# Substitutions in a helical minibinder against RimM

The target is ribosome maturation factor RimM from Bacteria; the sequence used may be one domain of it.

Target sequence: MRGPVAPMKLLLMGVVGKPHGLDGGCFVRPFNPDSPLWREGMRFETLTADRVGPGEPDTVEGPGSGHLTVEAVGMGAKERLLCMFREVPGRDAVEALRGTYLAIPLDSLPPADPDEFFFHEVKGWAVVDPTGAPLGTVLRVVETYAELLEVRPTRGGPSVLVPVVESLVTEIDRAGERIVVDPPEGLFP

Starting binder, the first baseline: MSSLEKLTKFVRYYHDNKIKVSKKELEEAVVLANQVLRDEDEKDEEIFSLVIYYLKIMLKLYQ

Every structure and every binding effect described here is computed; none has been measured.

## Trial 1: I52V

Q: Binder I52, on helix 3, packs on target V142 and L148. I52V trims this side chain slightly but keeps it branched and hydrophobic. What happens to predicted affinity?

A: It is essentially unchanged, so the baseline keeps I52. V52 still packs on target V142 and L148 and also reaches T144, while binder V31 picks up target L187. The likely reason is that valine is hydrophobic too, and only a little smaller.

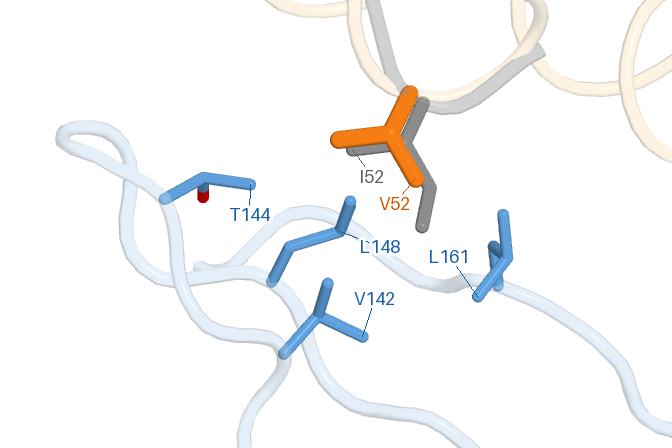
Close-up of I52V, with the old side chain in gray, the new one in orange, and target V142, T144, L148 and L161 in blue. These views use one predicted model apiece and draw its polar contacts as dashes; some don't hold up in repeat predictions, and the text doesn't count them.

## Trial 2: R38E

Q: Binder R38, on helix 2, packs on target P158, and its side chain hydrogen-bonds to the backbone of target G186. R38E replaces a long positive side chain with a shorter negative one. Does the complex gain or lose?

A: The substitution is predicted to destabilize the complex, and R38 stays in the baseline. E38 still packs on target P158, but the hydrogen bond to G186 is gone. Elsewhere, binder H15 loses target L22, S49 loses F27 and Y53 loses H20. The reversed charge and shorter reach probably leave E38 unable to replace what R38 does near G186.

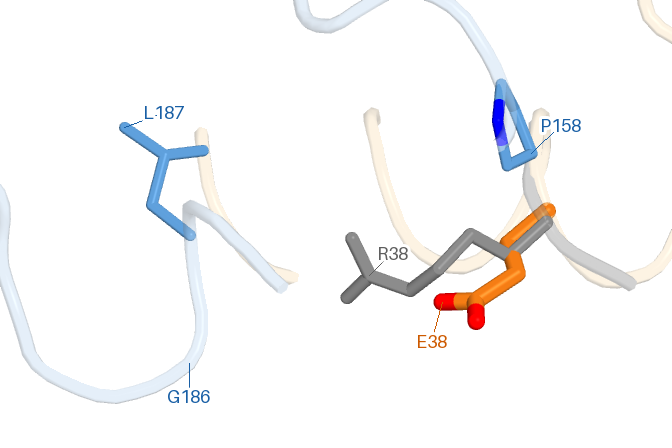
Close-up of R38E, with target P158, G186 and L187.

## Trial 3: K60L

Q: Binder K60, late in helix 3, has no steady contact with the target. K60L exchanges its charge for a hydrophobic side chain. Does that create a new foothold?

A: The trial scores level with the baseline, which keeps K60. L60 finds no steady target contact either. The pose shifts: binder V31 gains target G186 and L187, while H15, S49 and Y53 lose L22, F27 and H20 respectively. A side chain that meets no target surface before or after probably has little direct influence on binding.

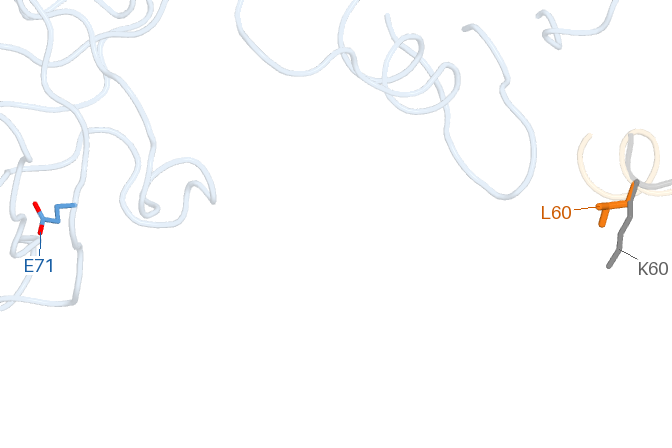
Close-up of K60L, with target E71.

## Trial 4: L55K

Q: Binder L55, in the middle of helix 3, packs on target L148 and L161. L55K puts a positive charge at that spot. How does the design respond?

A: Predicted affinity falls sharply, and L55 is retained. The model no longer places the binder with confidence, so no new contacts can be read for K55. The probable cause is the cost of bringing a charged group up against two leucines, which offer it nothing polar in return.

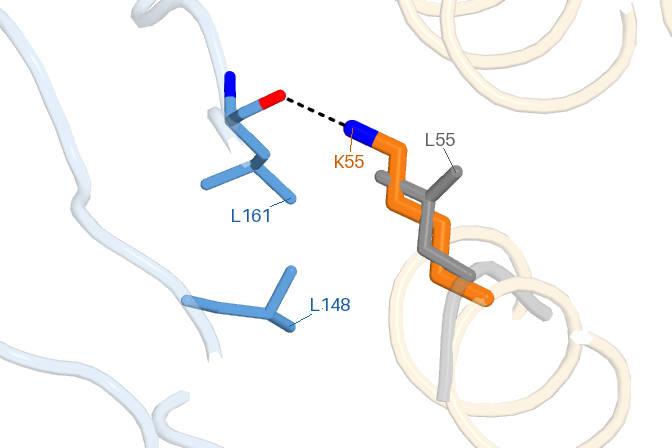
Close-up of L55K, with target L148 and L161.

## Trial 5: E42L

Q: Binder E42 sits in the loop between helices 2 and 3. It packs on target P158, and its side chain hydrogen-bonds to the backbone of target S159. E42L removes both the charge and the ability to form that bond. Is the predicted effect positive or negative?

A: It is neither, to any clear degree, and the baseline keeps E42. L42 only grazes target S159. Binder E27 gains target L168, while H15 loses L22, F48 loses E150 and S49 loses F27. It may be that the hydrogen bond at this loop adds little to the predicted binding, though the contacts do not settle the point.

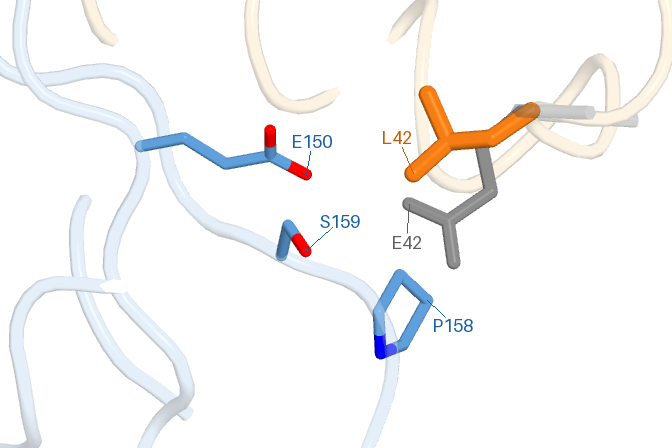
Close-up of E42L, with target E150, P158 and S159.

## Trial 6: H15K and V31I

Q: Two substitutions arrive together. Binder H15, on helix 1, packs on target L22; H15K makes it a lysine. Binder V31, on helix 2, packs on target P184; V31I enlarges it slightly. Where does the pair rank?

A: It ranks about even with the baseline, which keeps H15 and V31. K15 has no steady target contact, whereas I31 still packs on P184. Binder V30 loses target L168, S49 loses F27, and R38 loses its hydrogen bond to the G186 backbone. Because the two changes came together, small opposing effects could be hidden. The result also cautions against treating the R38 bond as decisive by itself, since here it disappears without a clear penalty.

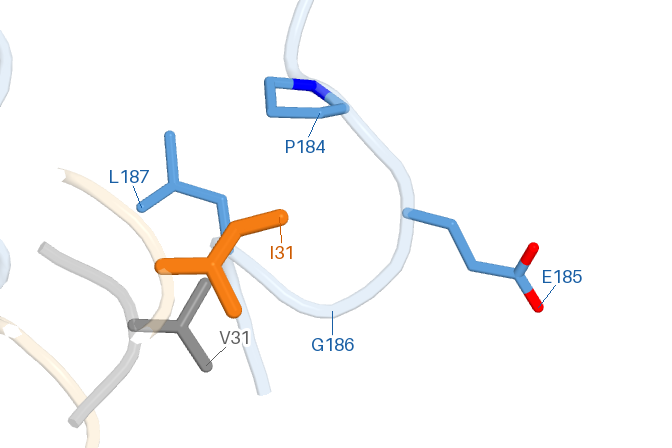
Close-up of V31I, with target P184, E185, G186 and L187.

## Trial 7: N34F

Q: Binder N34, on helix 2, packs on target V160, L161 and L187, and its side chain hydrogen-bonds to the backbone of L161. N34F offers a large aromatic ring instead. Does more hydrophobic surface help among these hydrophobic neighbors?

A: Predicted affinity drops by a large margin, and N34 stays. The modelled complex loses its confident arrangement, so the contacts of F34 cannot be described. Phenylalanine is much bulkier than asparagine and cannot make the side-chain hydrogen bond; either difference, or both, may account for the loss.

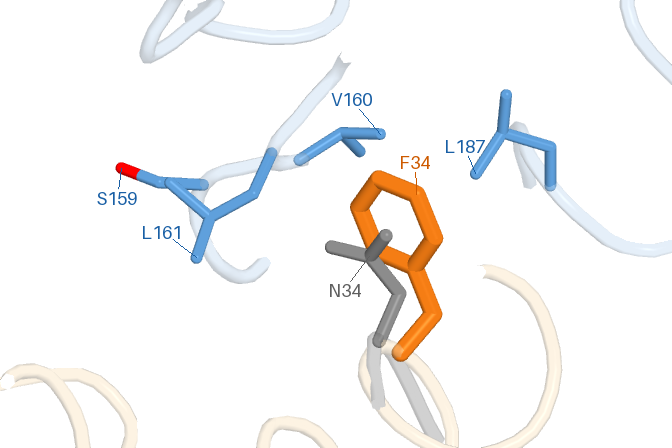
N34F laid onto the earlier design's pose, with target S159, V160, L161 and L187.

## Trial 8: L37F

Q: Binder L37, on helix 2, packs on target L161. L37F keeps the position hydrophobic but makes it aromatic and larger. Which way does the ranking move?

A: It hardly moves, and the baseline keeps L37. F37 packs on the same target L161. Away from the substitution, binder H15 loses L22 and V30 loses L168. The position probably accepts either side chain because both present a hydrophobic surface to a leucine.

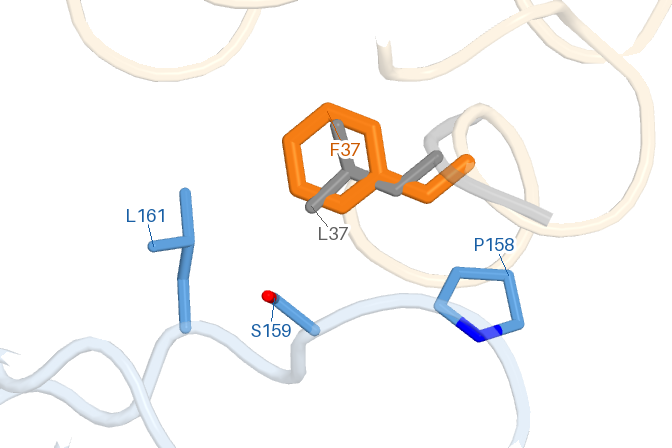
Close-up of L37F, with target P158, S159 and L161.

## Trial 9: K56R

Q: Binder K56, on helix 3, forms a salt bridge with target E143. K56R preserves the positive charge on a larger, flatter end group. What does the change do?

A: The trial scores above the baseline, so R56 is carried forward in the new baseline. R56 gives up the salt bridge with E143 and packs instead on target T144 and Y145. Binder K60 now packs on Y145 as well, and V31 gains G186 and L187, while V30 loses L187. A plausible reason is that arginine's broader end group covers more of the surface around Y145 than lysine's does.

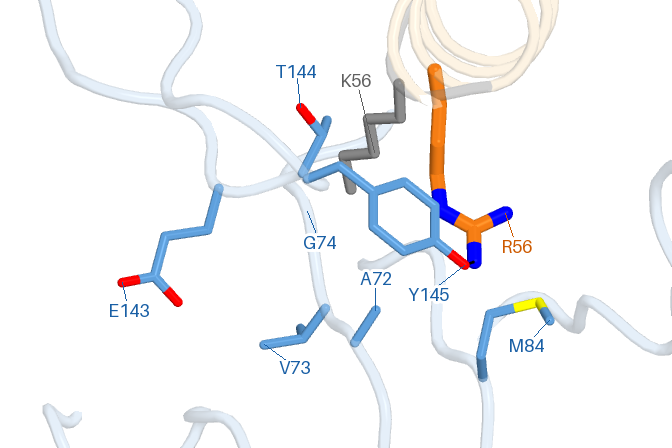
Close-up of K56R, with target A72, V73, G74, M84, E143, T144 and Y145.

## Trial 10: I52L

Q: In the baseline with R56, binder I52 packs on target V142 and L161. I52L keeps the size and hydrophobicity but moves the branch point. Does the shape matter?

A: Not noticeably: predicted affinity stays about where it was, and I52 remains. L52 packs on V142 but no longer on L161. As with valine earlier, a hydrophobic side chain of similar size seems to be enough here.

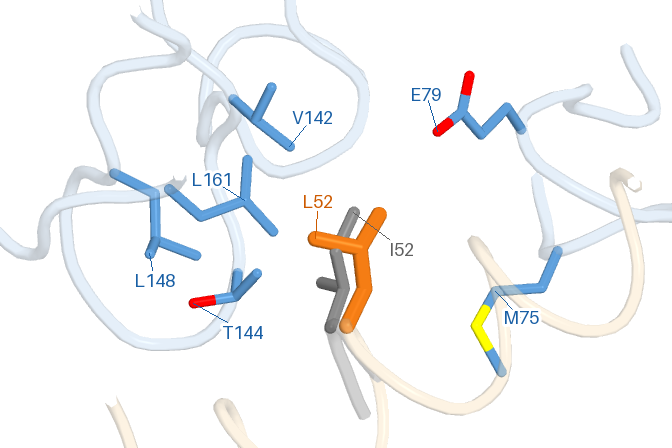
Close-up of I52L, with target M75, E79, V142, T144, L148 and L161.

## Trial 11: I52M

Q: The same binder residue, I52, again starts from its packing on target V142 and L161. I52M supplies a longer, unbranched hydrophobic chain. Is it as acceptable as valine or leucine?

A: No, this one ranks worse than the baseline, and I52 stays. Yet M52 packs on target M75, V142 and L148, so the contacts do not explain the loss. One possibility is that methionine, being more flexible, pays more to be held in place.

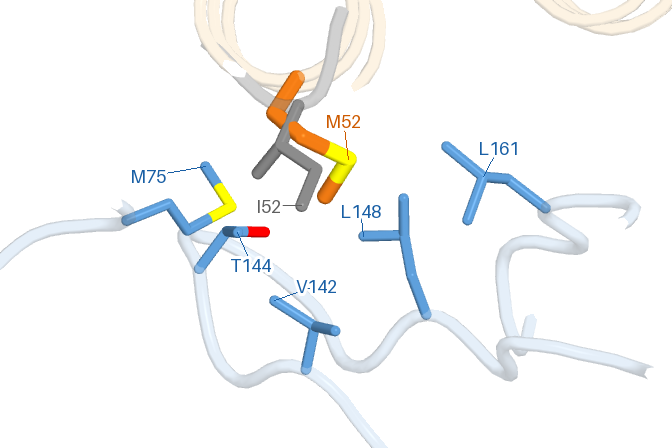
Close-up of I52M, with target M75, V142, T144, L148 and L161.

## Trial 12: E27W

Q: Binder E27, on helix 2, packs on target P184. E27W trades a charged side chain for a large aromatic one. What becomes of predicted affinity?

A: It falls, and the baseline keeps E27. W27 actually touches more of the target, packing on S167, L168 and P184 and hydrogen-bonding to S167. Binder V30 gains L187, and K60 loses Y145. The added contacts do not account for the poorer ranking; tryptophan's bulk may cost something that they do not show.

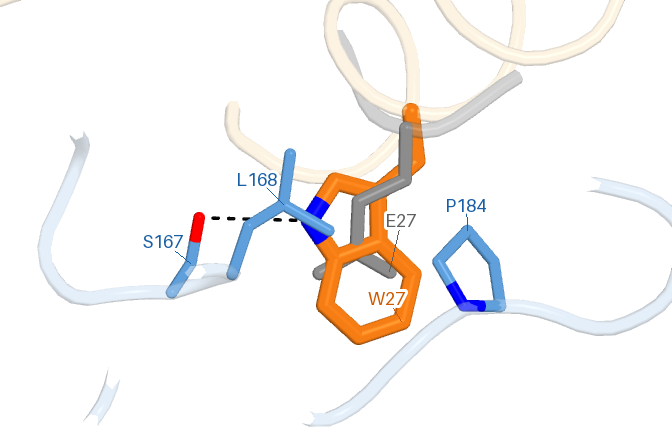
Close-up of E27W, with target S167, L168 and P184.

## Trial 13: R12I

Q: Binder R12, on helix 1, has no steady target contact. R12I removes its charge and leaves a hydrophobic side chain. Does anything change?

A: The two versions are predicted to bind about equally well, and R12 is kept. I12 has no steady target contact either, which probably explains the flat result.

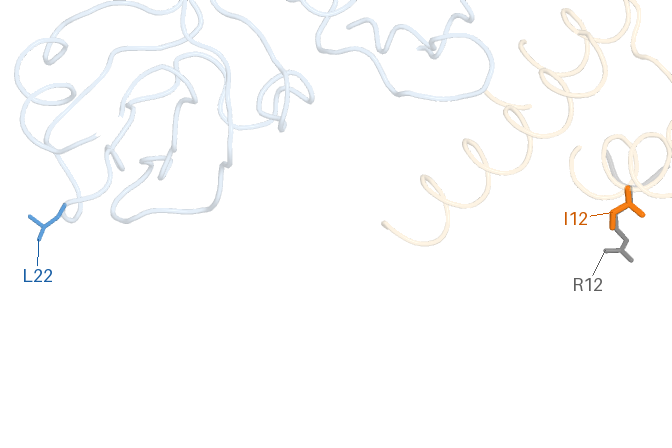
Close-up of R12I, with target L22.

## Trial 14: E45Q and S49Y

Q: Two helix 3 positions change at once. Binder E45 packs on target A77, and E45Q removes its charge. Binder S49 lightly touches target H20 and L82, and S49Y makes it much larger and aromatic. How does the pair fare?

A: The pair is predicted to destabilize the complex, so E45 and S49 both stay. Neither Q45 nor Y49 has a steady target contact, and the pose shifts, with binder V30 gaining L187. Tyrosine may simply be too large for the space serine occupies, but the trial cannot separate its effect from that of Q45.

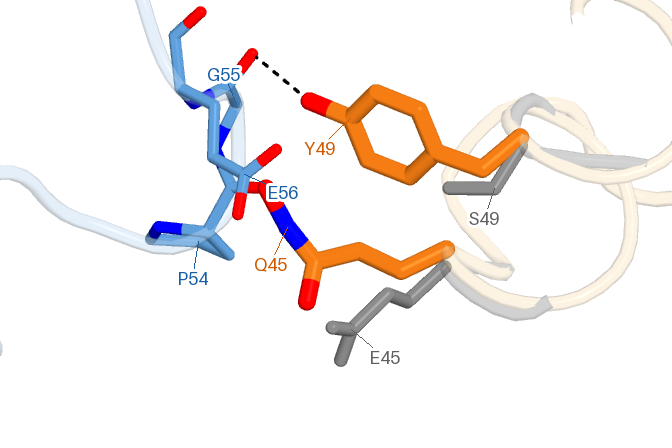
E45Q and S49Y, with the old binder laid onto the new pose and target P54, G55 and E56 drawn.

## Trial 15: K23D

Q: Binder K23, at the start of helix 2, packs on target S167. K23D shortens the side chain and turns its charge from positive to negative. Is this a gain or a loss?

A: Predicted affinity rises, and D23 joins R56 in the new baseline. D23 packs on the same S167, so the contacts do not reveal why it does better. The reversed charge may suit this part of the target, but that is only a guess.

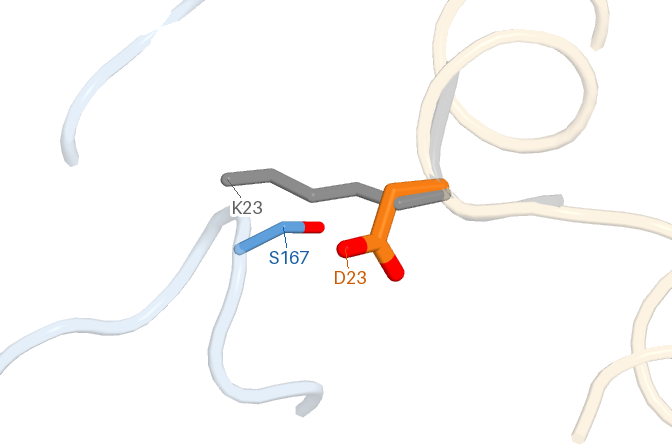
K23D, with the old binder laid onto the new pose and target S167 drawn.

## Trial 16: L26Y and L37M

Q: Two helix 2 leucines change together. Binder L26 packs on target V165, and L26Y makes it aromatic with a polar hydroxyl. Binder L37 packs on target L161, and L37M makes it longer and more flexible. Does the pair hold its own?

A: It ranks below the baseline, which keeps both leucines. Y26 packs on P163 and V165, but M37 only brushes P158, S159 and L161. The pose shifts. Binder V30 gains L168 and F48 gains V142, while L55 loses L161, L59 loses P163 and K60 loses Y145. The weaker hold of M37 may contribute, although the two substitutions cannot be judged separately.

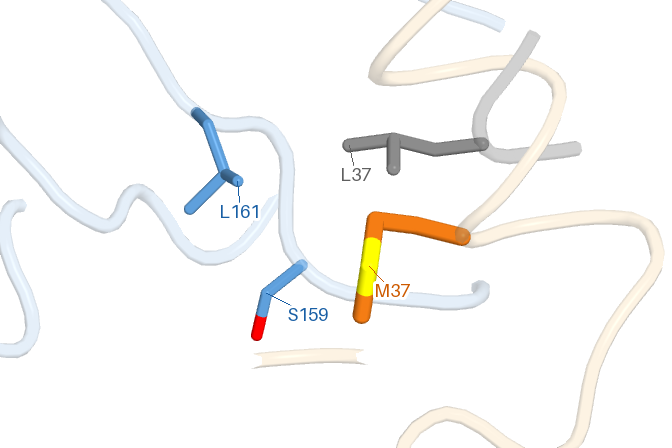
Close-up of L37M, with target S159 and L161.

## Trial 17: E27K and E45A

Q: Two glutamates change together. Binder E27 now hydrogen-bonds to target S167 and packs on L168; E27K reverses its charge. Binder E45 has no steady target contact; E45A cuts it down to a small, neutral side chain. What does the pair do?

A: The predicted effect is positive, and K27 and A45 enter the baseline. K27 packs on target S167, L168 and P184, while A45 only skims A77. Binder D23 gains a hydrogen bond to S167, F48 gains E150, and R56 gains T144. Lysine's long carbon chain could favor packing on L168 and P184, but the credit belongs to the pair, not to either substitution alone.

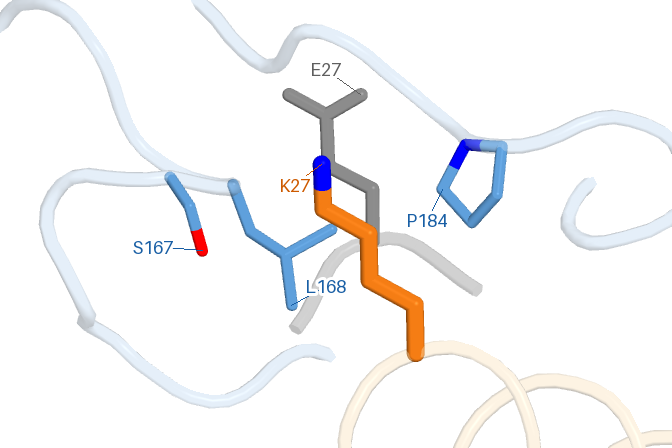
Close-up of E27K, with target S167, L168 and P184.

## The final design

The last baseline is the best design overall. It carries K56R, K23D, E27K and E45A, and its predicted affinity is far above that of the starting binder.

Final binder sequence: MSSLEKLTKFVRYYHDNKIKVSDKELKEAVVLANQVLRDEDEKDAEIFSLVIYYLRIMLKLYQ

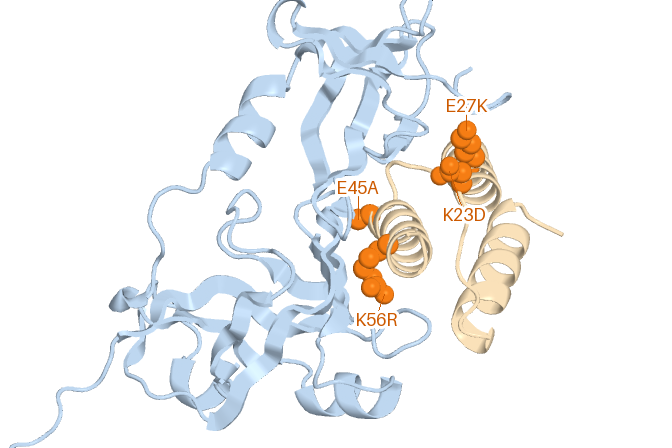
The whole final complex, with the target in pale blue, the binder in pale orange, and the side chains that differ from the start as orange spheres.

## What this target wants from a binder

The predictions favor a hydrophobic center built from helices 2 and 3. Binder L26, V30, L37, I52, L55 and L59 face target residues such as V142, L148, L161, P163 and V165. Position 55 should stay hydrophobic, since lysine there is very costly. Position 52 accepts isoleucine, valine or leucine, but methionine does worse. Position 37 accepts leucine or phenylalanine; methionine is in doubt, having been tried only alongside L26Y.

Within that center, N34 is a polar exception worth keeping: it pairs with the backbone of target L161, and phenylalanine in its place is predicted to be badly tolerated. At position 38, arginine is favored over glutamate.

Around the edge, the predictions favor arginine at position 56, near target T144 and Y145, and aspartate at position 23, beside S167. Lysine at 27 and alanine at 45 look favorable as a pair, though their separate shares are unknown. Tryptophan at 27 is best avoided, as is the combination of Q45 and Y49. Positions 12 and 60 tolerated a hydrophobic replacement without clear gain, and so did position 42, even at the price of a hydrogen bond.

The broader lesson is to match size and polarity to each site, and not to assume that more contacts mean better predicted binding: M52 and W27 both reach more of the target and still rank worse.